# Side-chain changes in a nanobody against a metallopeptidase toxin domain

Target sequence: PKISSLMDYIGDGRRVSGHTGFLDGVRLSRSQINNIAKEMEKLGIKVIRKADKYLPPNARAAFDYGLRNIYLRKNATLYEVYHEVIHAKQFAKIGREAYEALGRLSREEHVLNEILKSKNLFNEAEIAHAIKYVEGLREKFMMGLIN

Starting nanobody sequence: QVQLVESGGGLVQPGGSLRLSCAASGFTFSSGSGYHLGWFRQAPGQGLEAVAAIFSITGGIYYADSVKGRFTISRDNSKNTLYLQMNSLRAEDTAVYYCAAYRLAPGGGEKYQIYWGQGTLVTVSS

Folding the sequences together gives this model.
């Protein structure tokens, strides 16, 4: 499948080796992902599973808002899937024009906000990663403003 | 049209305090307009430095390492005003301080539209 340049993704995490889920998170079963895929299809969004070779090297998962696809690696965790589902739901709610107008930082701030509202679903490492990921984006954003 | 007006600068001794204000018009902080808000400074002979920011959506806050624990950014949405409380001031804090509001420019892409205030001078000297 094709990948567009219009992607929001969970960011530059370290590579995961073996069968362990990212950050020791809860891995979703095929049935659980299938159910999520059905919900996403109601929003006009396709879930592409086992998309490892199509994702950027350090992206764990992605939402391609140009093609309206969610890309998941094998052994995706709830954390990784939830991140992309939040992006997809925001996109579906406000539409492409408004979604693009928010910019990458604002879109990722929204995801962090939703993850923090549901902290009980995630372990300490996942929550720390979510916060640190957005902290990194904020730093890059501030540095980019003053080049 | 977006306008930002800083006030509160002046001369202060090391260890002293100042509170900067930035009155905004042309948008409201509480509207969900997507504007991030920040303070920047420029010391004589130096480049522009980011000092502190409040990000839209989460209200997440950024501080430069040089000011952490000494400066506090805040806002009062009812007055449409951004603040910078500066405590334990040092000579190296001497700079022109600028208020900024920024959002993604219309038409997509990665360009940000930045509105700057005129700046307010802070001088820390004994």
């Amino acid at each position: 499948p094709k990948i567009s340049s219009l992607m929001d993704y969970i960011g530059d995490g370290r590579r995961v080796s073996g069968h362990t889920g990212f950050l020791d998170g809860v891995r979703l079963s095929r049935s659980q992902i299938n159910n999520i895929a059905k919900e996403m299809e109601k929003l006009g969004i396709k879930v592409i599973r086992k998309a490892d070779k199509y994702l950027p090297p350090n992206a764990r998962a992605a939402f391609d808002y140009g093609l309206r696809n969610i890309y998941l690696r094998k052994n995706a965790t709830l954390y990784e899937v939830y991140h992309e589902v939040i992006h997809a739901k925001q996109f579906a709610k406000i539409g492409r024009e408004a979604y693009e107008a928010l910019g990458r930082l604002s879109r990722e701030e929204h995801v962090l906000n939703e993850i923090l509202k549901s902290k009980n679903l995630f372990n300490e490492a996942e929550i720390a990663h979510a916060i640190k990921y957005v902290e990194g984006l904020r730093e890059k954003f501030m540095m980019g403003l003053i080049n | 049209q977006v306008q930002l007006v800083e006030s509160g600068g002046g001369l202060v001794q090391p260890g002293g305090s100042l509170r900067l204000s930035c009155a905004a018009s042309g948008f409201t902080f509480s509207s969900g307009s997507g504007y991030h808000l920040g303070w920047f400074r420029q010391a004589p002979g130096q480049g522009l430095e980011a000092v502190a920011a409040i990000f839209s959506i989460t209200g997440g806050i950024y501080y430069a390492d040089s000011v952490k624990g000494r400066f506090t950014i805040s806002r009062d949405n009812s007055k449409n005003t951004l603040y910078l409380q500066m405590n334990s001031l040092r000579a190296e804090d001497t700079a022109v301080y600028y208020c900024a509001a920024y959002r993604l420019a219309p038409g997509g892409g990665e360009k940000y539209q930045i509105y700057w205030g005129q700046g307010t001078l802070v001088t820390v000297s004994s």

The target was a zincin-like metallopeptidase toxin domain-containing protein from Enterobacterales. The site comprised two largely helical stretches, one around target residues 100–113 and the other around 138–146, which included the hydrophobic F141, M142, L145 and I146. The 126-residue nanobody (VHH) met this surface with all three complementarity-determining regions (CDRs) and part of its framework. Numbering is sequential along each chain and follows no antibody scheme.

All structures and binding outcomes were computed, and none came from measurement. Each mutant was built on the best design so far, called the current lead, and compared with it. All changes were in the binder.

## 1. Y102I, L104K and Y112T

Relative to the starting design, Y102I, L104K and Y112T together made the predicted interaction much stronger. All three lay in CDR3. At position 102, isoleucine kept the tyrosine's contacts with target F141 and L145 but gave up M142. Lysine at 104 lay against target A101, L102 and G103, as leucine had. Threonine at 112 lost the tyrosine's contact with target F141 and only grazed L145.

These contacts did not explain the gain, and no single change could be credited. The triple mutant became the current lead.

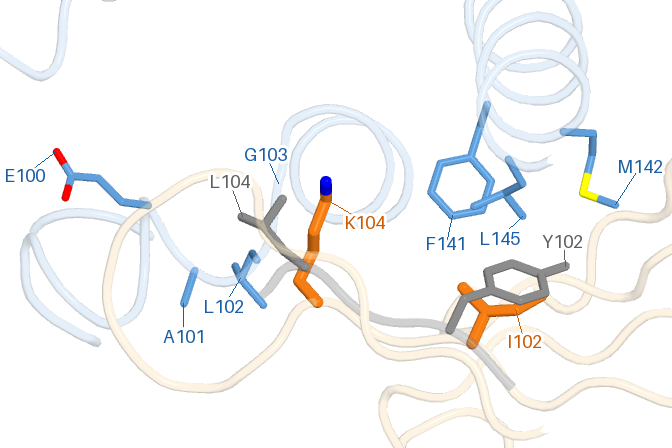
L104K and Y102I near target A101, L102, F141 and L145, with old side chains in gray, new ones in orange and target residues in blue. The close-ups each come from a single predicted structure, whose polar contacts are dashed; the text goes by what most predictions agree on, which may be fewer bonds.

## 2. F55M

The F55M mutant was predicted to bind the target less well. In CDR2, F55 had spanned both helices, touching target L105, R138, F141 and M142. Methionine kept target R138 and M142 and reached E109, but lost L105 and F141. Although binder I57 gained a contact with target S106, the flexible methionine probably filled the space between the helices less well than a flat ring. F55 was retained.

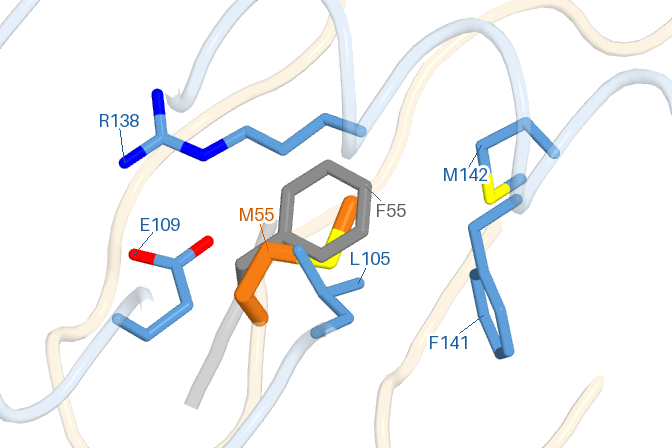
F55M among target L105, E109, R138, F141 and M142.

## 3. I57H, K104E and A105R

With I57H, K104E and A105R, predicted binding held about level. In CDR2, histidine at 57 stayed against target E109 and exchanged contact with N113 for a hydrogen bond to H110. In CDR3, glutamate at 104 left target A101 and L102, lay against G103, L105 and F141, and hydrogen-bonded to S106 and the backbone of R104 through S106. Binder position 105 remained marginal.

Elsewhere, binder H36 lost its hydrogen bond to target S106, and binder T58 lost contact with target L112. A carboxylate suits the free backbone amides at the start of a helix, so gains and losses may have cancelled. The changes were not kept.

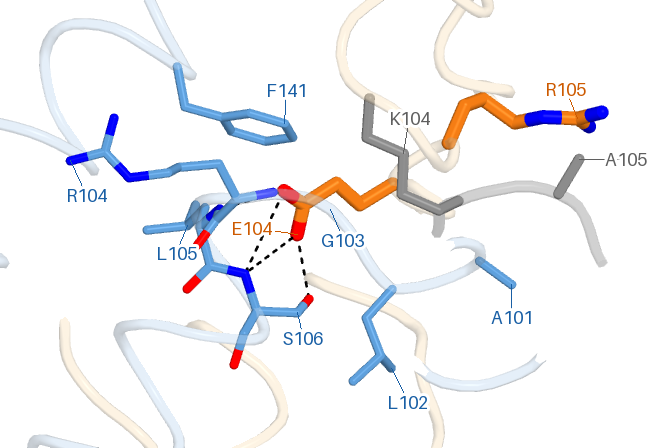
K104E and A105R beside target A101 through S106 and F141.

## 4. F55W, G60Y and G108H

For F55W, G60Y and G108H, the prediction was sharply reduced binding. The mutant could not be placed reliably on the target, so its contacts were unknown. Previously, binder F55 had sat between the helices, G60 in CDR2 had grazed target R138, and G108 in CDR3 had made no stable contact. Crowding or lost glycine flexibility may have contributed. The current lead stood.

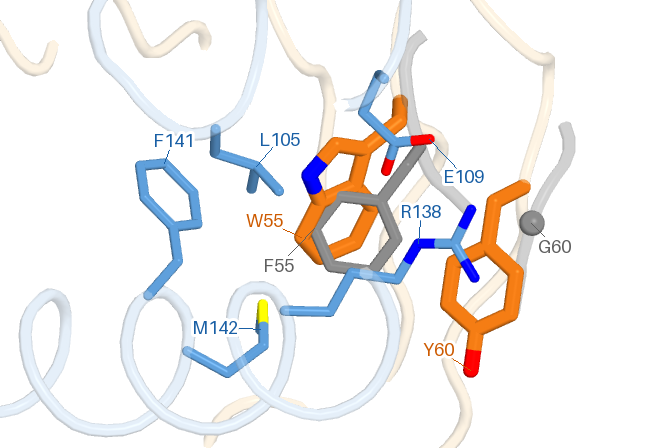
F55W and G60Y with target L105, E109, R138, F141 and M142.

## 5. T112Y

The T112Y mutant was improved in predicted binding. The change restored the starting tyrosine, which rested against target F141, whereas threonine had only brushed target L145. Binder I57 also gained contact with target S106, while binder E110 met target G103 and hydrogen-bonded to the backbone of target R104. Aromatic packing on target F141 may have steadied CDR3 and helped position its other residues. This mutant became the current lead.

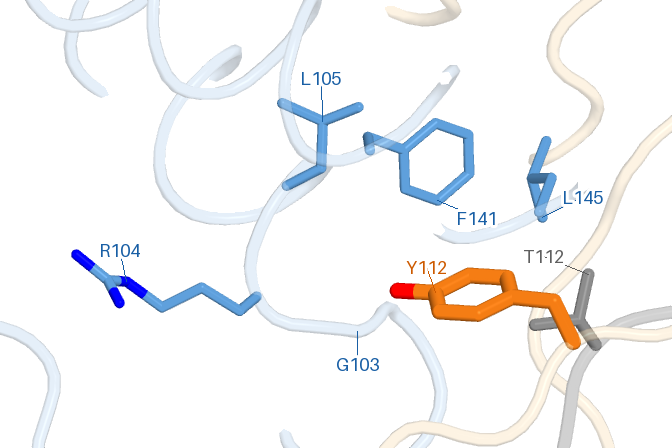
T112Y with target G103, R104, L105, F141 and L145.

## 6. F55Y

The F55Y mutant bound the target worse in the prediction. The nanobody adopted a different pose, in which tyrosine left target L105 and R138, hydrogen-bonded to the backbone of F141, and lay against M142, M143 and G144. The only addition was a hydroxyl, which suggested that the original site lacked the room or a polar partner for it. The change was dropped.

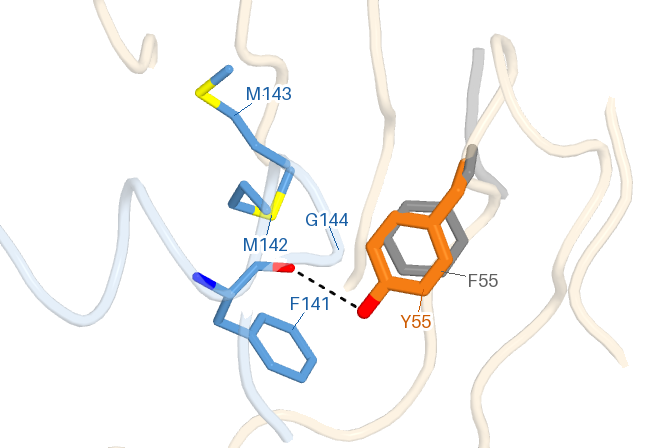
F55Y near target F141 through G144, with the old binder laid onto the new pose.

## 7. I57T, K104I and G109L

Compared with the current lead, I57T, K104I and G109L made the modelled interaction much weaker. Isoleucine at 57 had rested on target S106, E109 and H110, but the smaller threonine only skimmed the first two. Isoleucine at 104 kept target L102 while losing A101 and G103. Binder position 109, in CDR3, made no lasting contact before or after.

The hydrogen bonds from binder H36 to target S106 and from binder E110 to target R104 also disappeared, suggesting a wider loosening along this helix. None of the changes was carried forward.

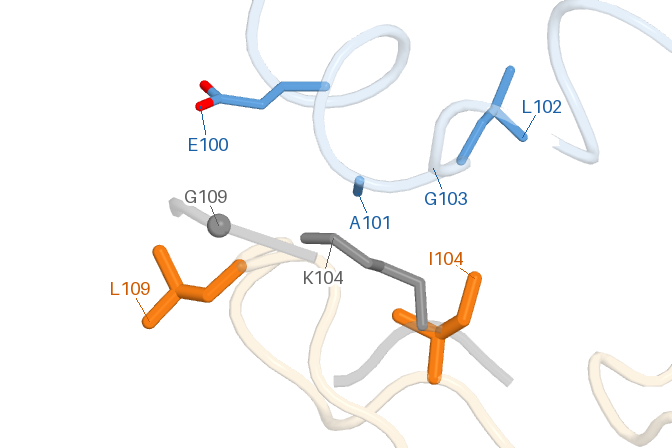
K104I and G109L with target E100 through G103.

## 8. H36L, F55L and Y62M

The mutant carrying H36L, F55L and Y62M was expected to bind far worse. No dependable complex emerged. In the current lead, H36 in CDR1 had hydrogen-bonded to target S106 and touched F141, while Y62 in CDR2 had covered target E139 and M142. Replacing them along with binder F55 removed three rings and a hydrogen-bonding group at once, and their effects could not be separated. The mutant was set aside.

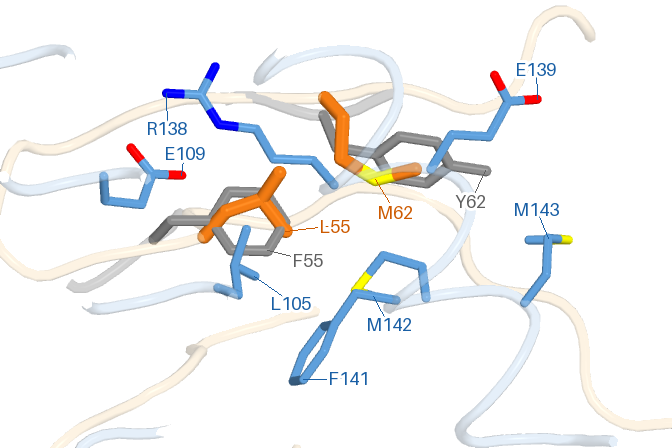
F55L and Y62M near target L105, E139, F141 and M142, with the mutant laid onto the earlier design's pose.

## 9. K104F

With K104F, computed binding worsened. Phenylalanine touched target A101, L102 and G103 just as lysine had, but binder E110 lost its packing against target G103 and R104. The cost therefore seemed indirect, with the rigid ring perhaps shifting the rest of CDR3. K104 was retained.

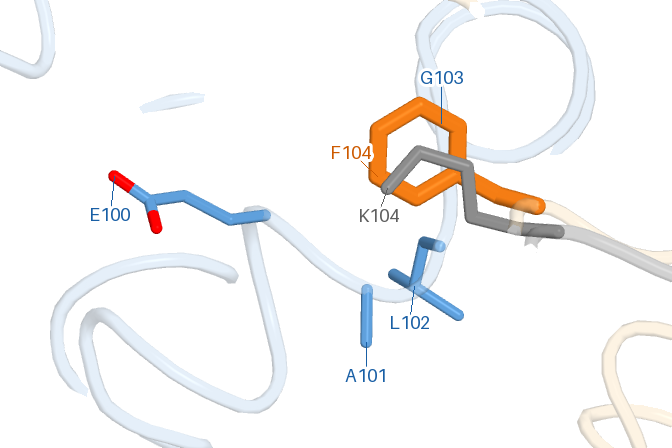
K104F beside target E100, A101, L102 and G103.

## 10. F55E, K104F and Y112H

The predicted effect of F55E, K104F and Y112H was a large reduction in binding. The pose was too uncertain to assign contacts. Glutamate put a charge where binder F55 had met hydrophobic target side chains, and histidine replaced the tyrosine lying on target F141. Either could have added to the effect of K104F, which had been unfavorable alone. The current lead was unchanged.

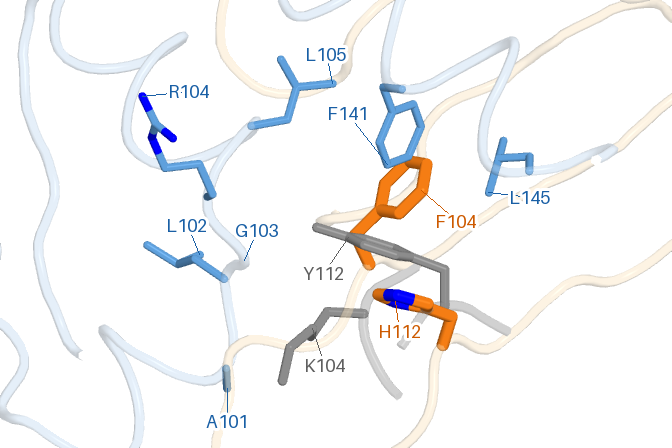
K104F and Y112H near target A101 through L105, F141 and L145, with the mutant laid onto the earlier design's pose.

## 11. I57D, G109V and I114V

The I57D, G109V and I114V mutant was severely impaired in modelled binding. It had no reliable placement on the target. Binder I57 had lain against target S106, E109 and H110, so an aspartate there may have been repelled by the target glutamate. The valines shortened the CDR3 side chain that had touched target L145 and replaced a glycine without stable contacts, and either could also have mattered. All three changes were discarded.

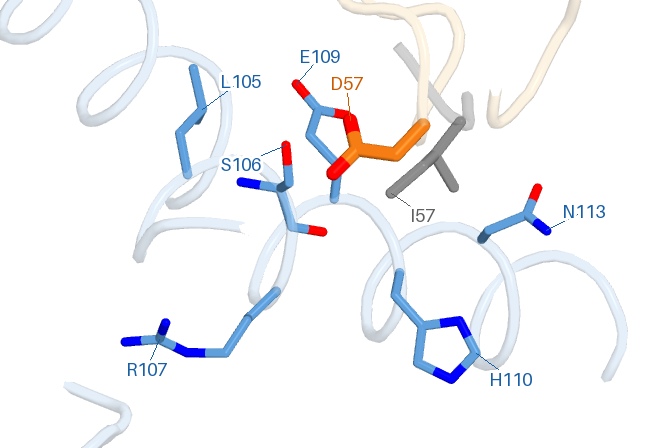
I57D near target S106, E109, H110 and N113, with the mutant laid onto the earlier design's pose.

## 12. E110D

The E110D mutant was predicted to bind the target more weakly. In CDR3, E110 had touched target G103 and R104, hydrogen-bonded to the R104 backbone and formed a salt bridge with target R107. Aspartate kept only the hydrogen bond. It carried the same charge on a chain one methylene shorter, so reach appeared to matter. E110 was retained.

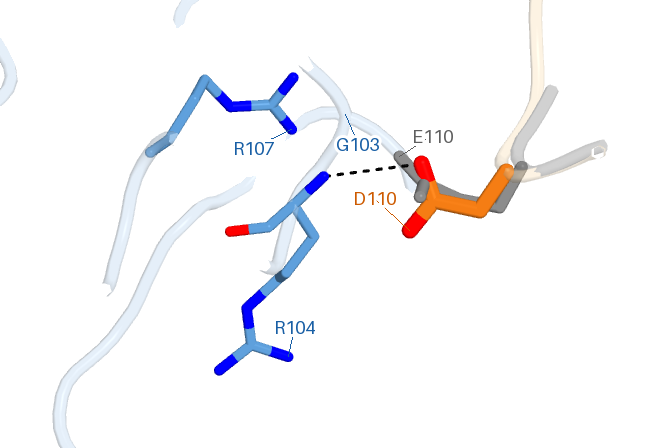
E110D with target G103, R104 and R107.

## 13. E110L

Relative to the current lead, E110L made the computed interaction weaker. Leucine could form neither the backbone hydrogen bond to target R104 nor the salt bridge to target R107, and it found no consistent contact in their place. Together with E110D, this suggested that the position needed both the carboxylate and the length of glutamate. The change was not kept.

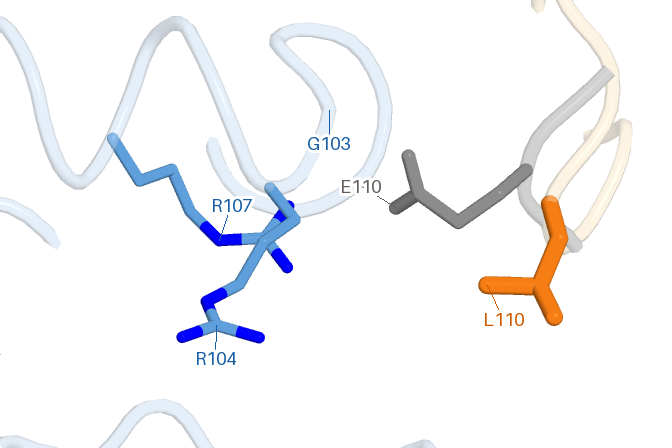
E110L with target G103, R104 and R107.

## 14. K104Y

For the K104Y mutant, the prediction was poorer binding. Tyrosine kept the lysine's contacts with target A101, L102 and G103 and added E100. As with K104F, however, binder E110 lost its packing against target G103 and R104. Both aromatic residues thus seemed to disturb the same part of CDR3, and the added contact did not compensate. Lysine stayed.

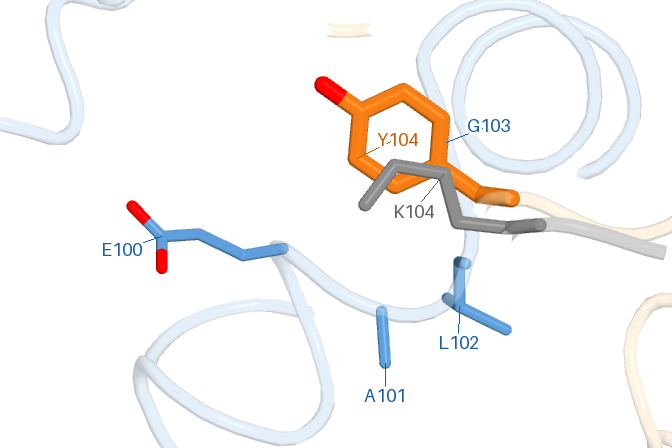
K104Y beside target E100, A101, L102 and G103.

## 15. A53F

With A53F, predicted binding stayed about the same. Alanine in CDR2 had touched target M142, and phenylalanine reached L145 as well. Binder S56 gained a hydrogen bond to target S106. However, framework residues F40 and A50 lost contact with target M142, and framework L48 with target I146. The larger side chain apparently redistributed the packing without improving it, and A53 was retained.

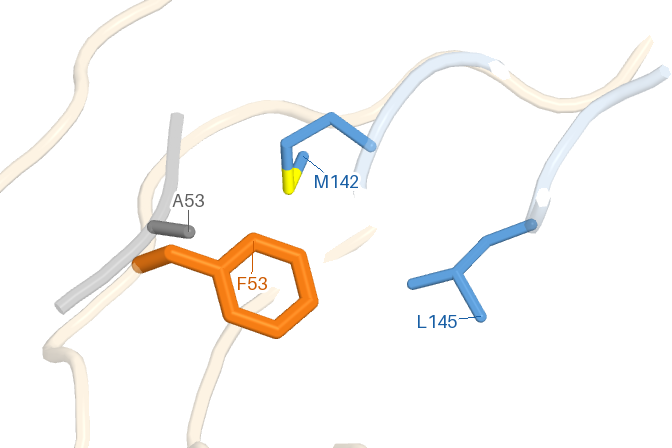
A53F with target M142 and L145.

## 16. F55Y, G60Q and I114T

Together, F55Y, G60Q and I114T were predicted to reduce binding greatly. No trustworthy pose was obtained. F55Y had already been unfavorable alone. Glutamine added bulk where glycine had grazed target R138, and threonine put a smaller, more polar group where isoleucine had met target L145. Either may have deepened the loss. The current lead stood.

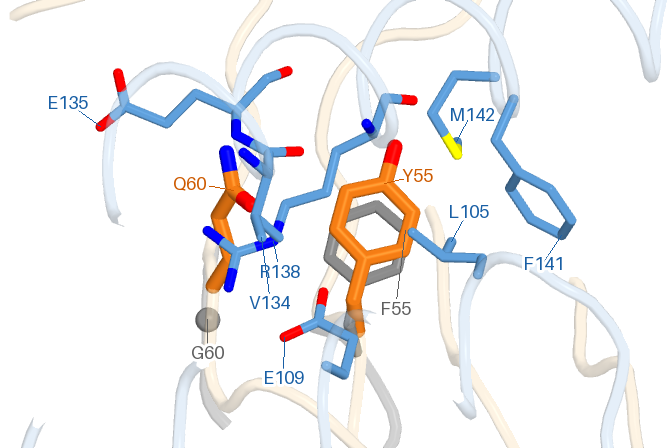
F55Y and G60Q near target L105, E135, R138 and M142, with the mutant laid onto the earlier design's pose.

## 17. I57N, G109R and I114M

The I57N, G109R and I114M mutant was strongly impaired in predicted binding. The nanobody sat in a different pose. Asparagine at 57 lost the isoleucine's contacts with target S106, E109 and H110, and arginine at 109, like glycine, found no steady partner. Position 114 moved from target L145 to target E139 and M142. The shift could not be traced to one change, and none was kept.

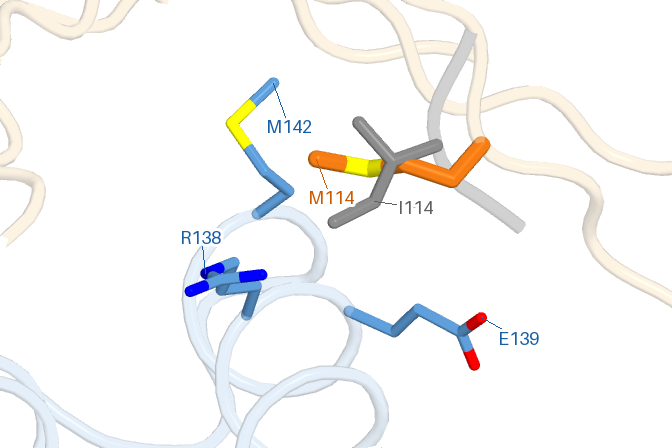
I114M near target R138, E139 and M142, with the old binder laid onto the new pose.

## The final design and the target's preferences

The best design overall was mutant 5: QVQLVESGGGLVQPGGSLRLSCAASGFTFSSGSGYHLGWFRQAPGQGLEAVAAIFSITGGIYYADSVKGRFTISRDNSKNTLYLQMNSLRAEDTAVYYCAAIRKAPGGGEKYQIYWGQGTLVTVSS

It differed from the start only by Y102I and L104K, which were never tested separately. It was predicted to bind far better than the start, with moderate confidence in the modelled interface.

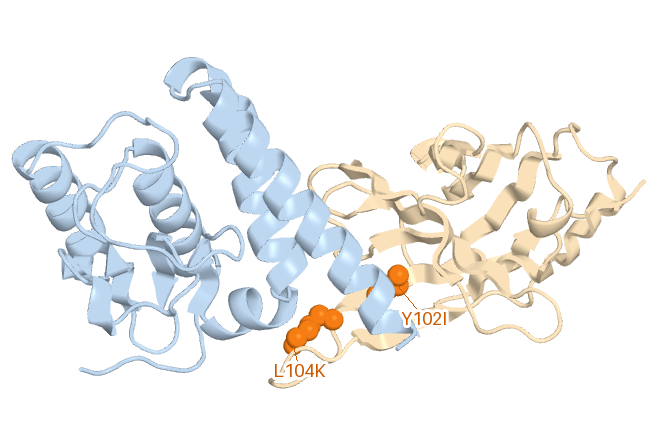
The whole final complex, with the target in pale blue, the binder in pale orange and the Y102I and L104K side chains as orange spheres.

The predictions favored a binder that covered target F141, M142, L145 and I146 with hydrophobic and aromatic side chains. Binder F55 bridged the two helices and did better than methionine or tyrosine, while Y112 did better than threonine. Binder I102, I114, Y62 and A53, with framework F40, L48 and A50, completed this cover. Extra bulk at position 53 brought no benefit.

Along the other helix, the predictions favored well-placed polar groups. Binder position 110 needed an acid long enough to reach both the backbone of target R104 and the side chain of target R107. Binder H36 supplied a hydrogen bond to target S106, with binder I57 packed alongside. At position 104, flexible lysine was preferred to aromatic rings, and glutamate was tolerated in one combination.

The predictions argued most directly against replacing binder F55 or E110, shrinking Y112 to threonine, or placing an aromatic ring at 104. Smaller polar residues at 57, changes at 36, 62 or 114, and replacements of the loop glycines at 60, 108 and 109 also warranted caution, although they appeared only in combined mutants and their individual effects remained unresolved.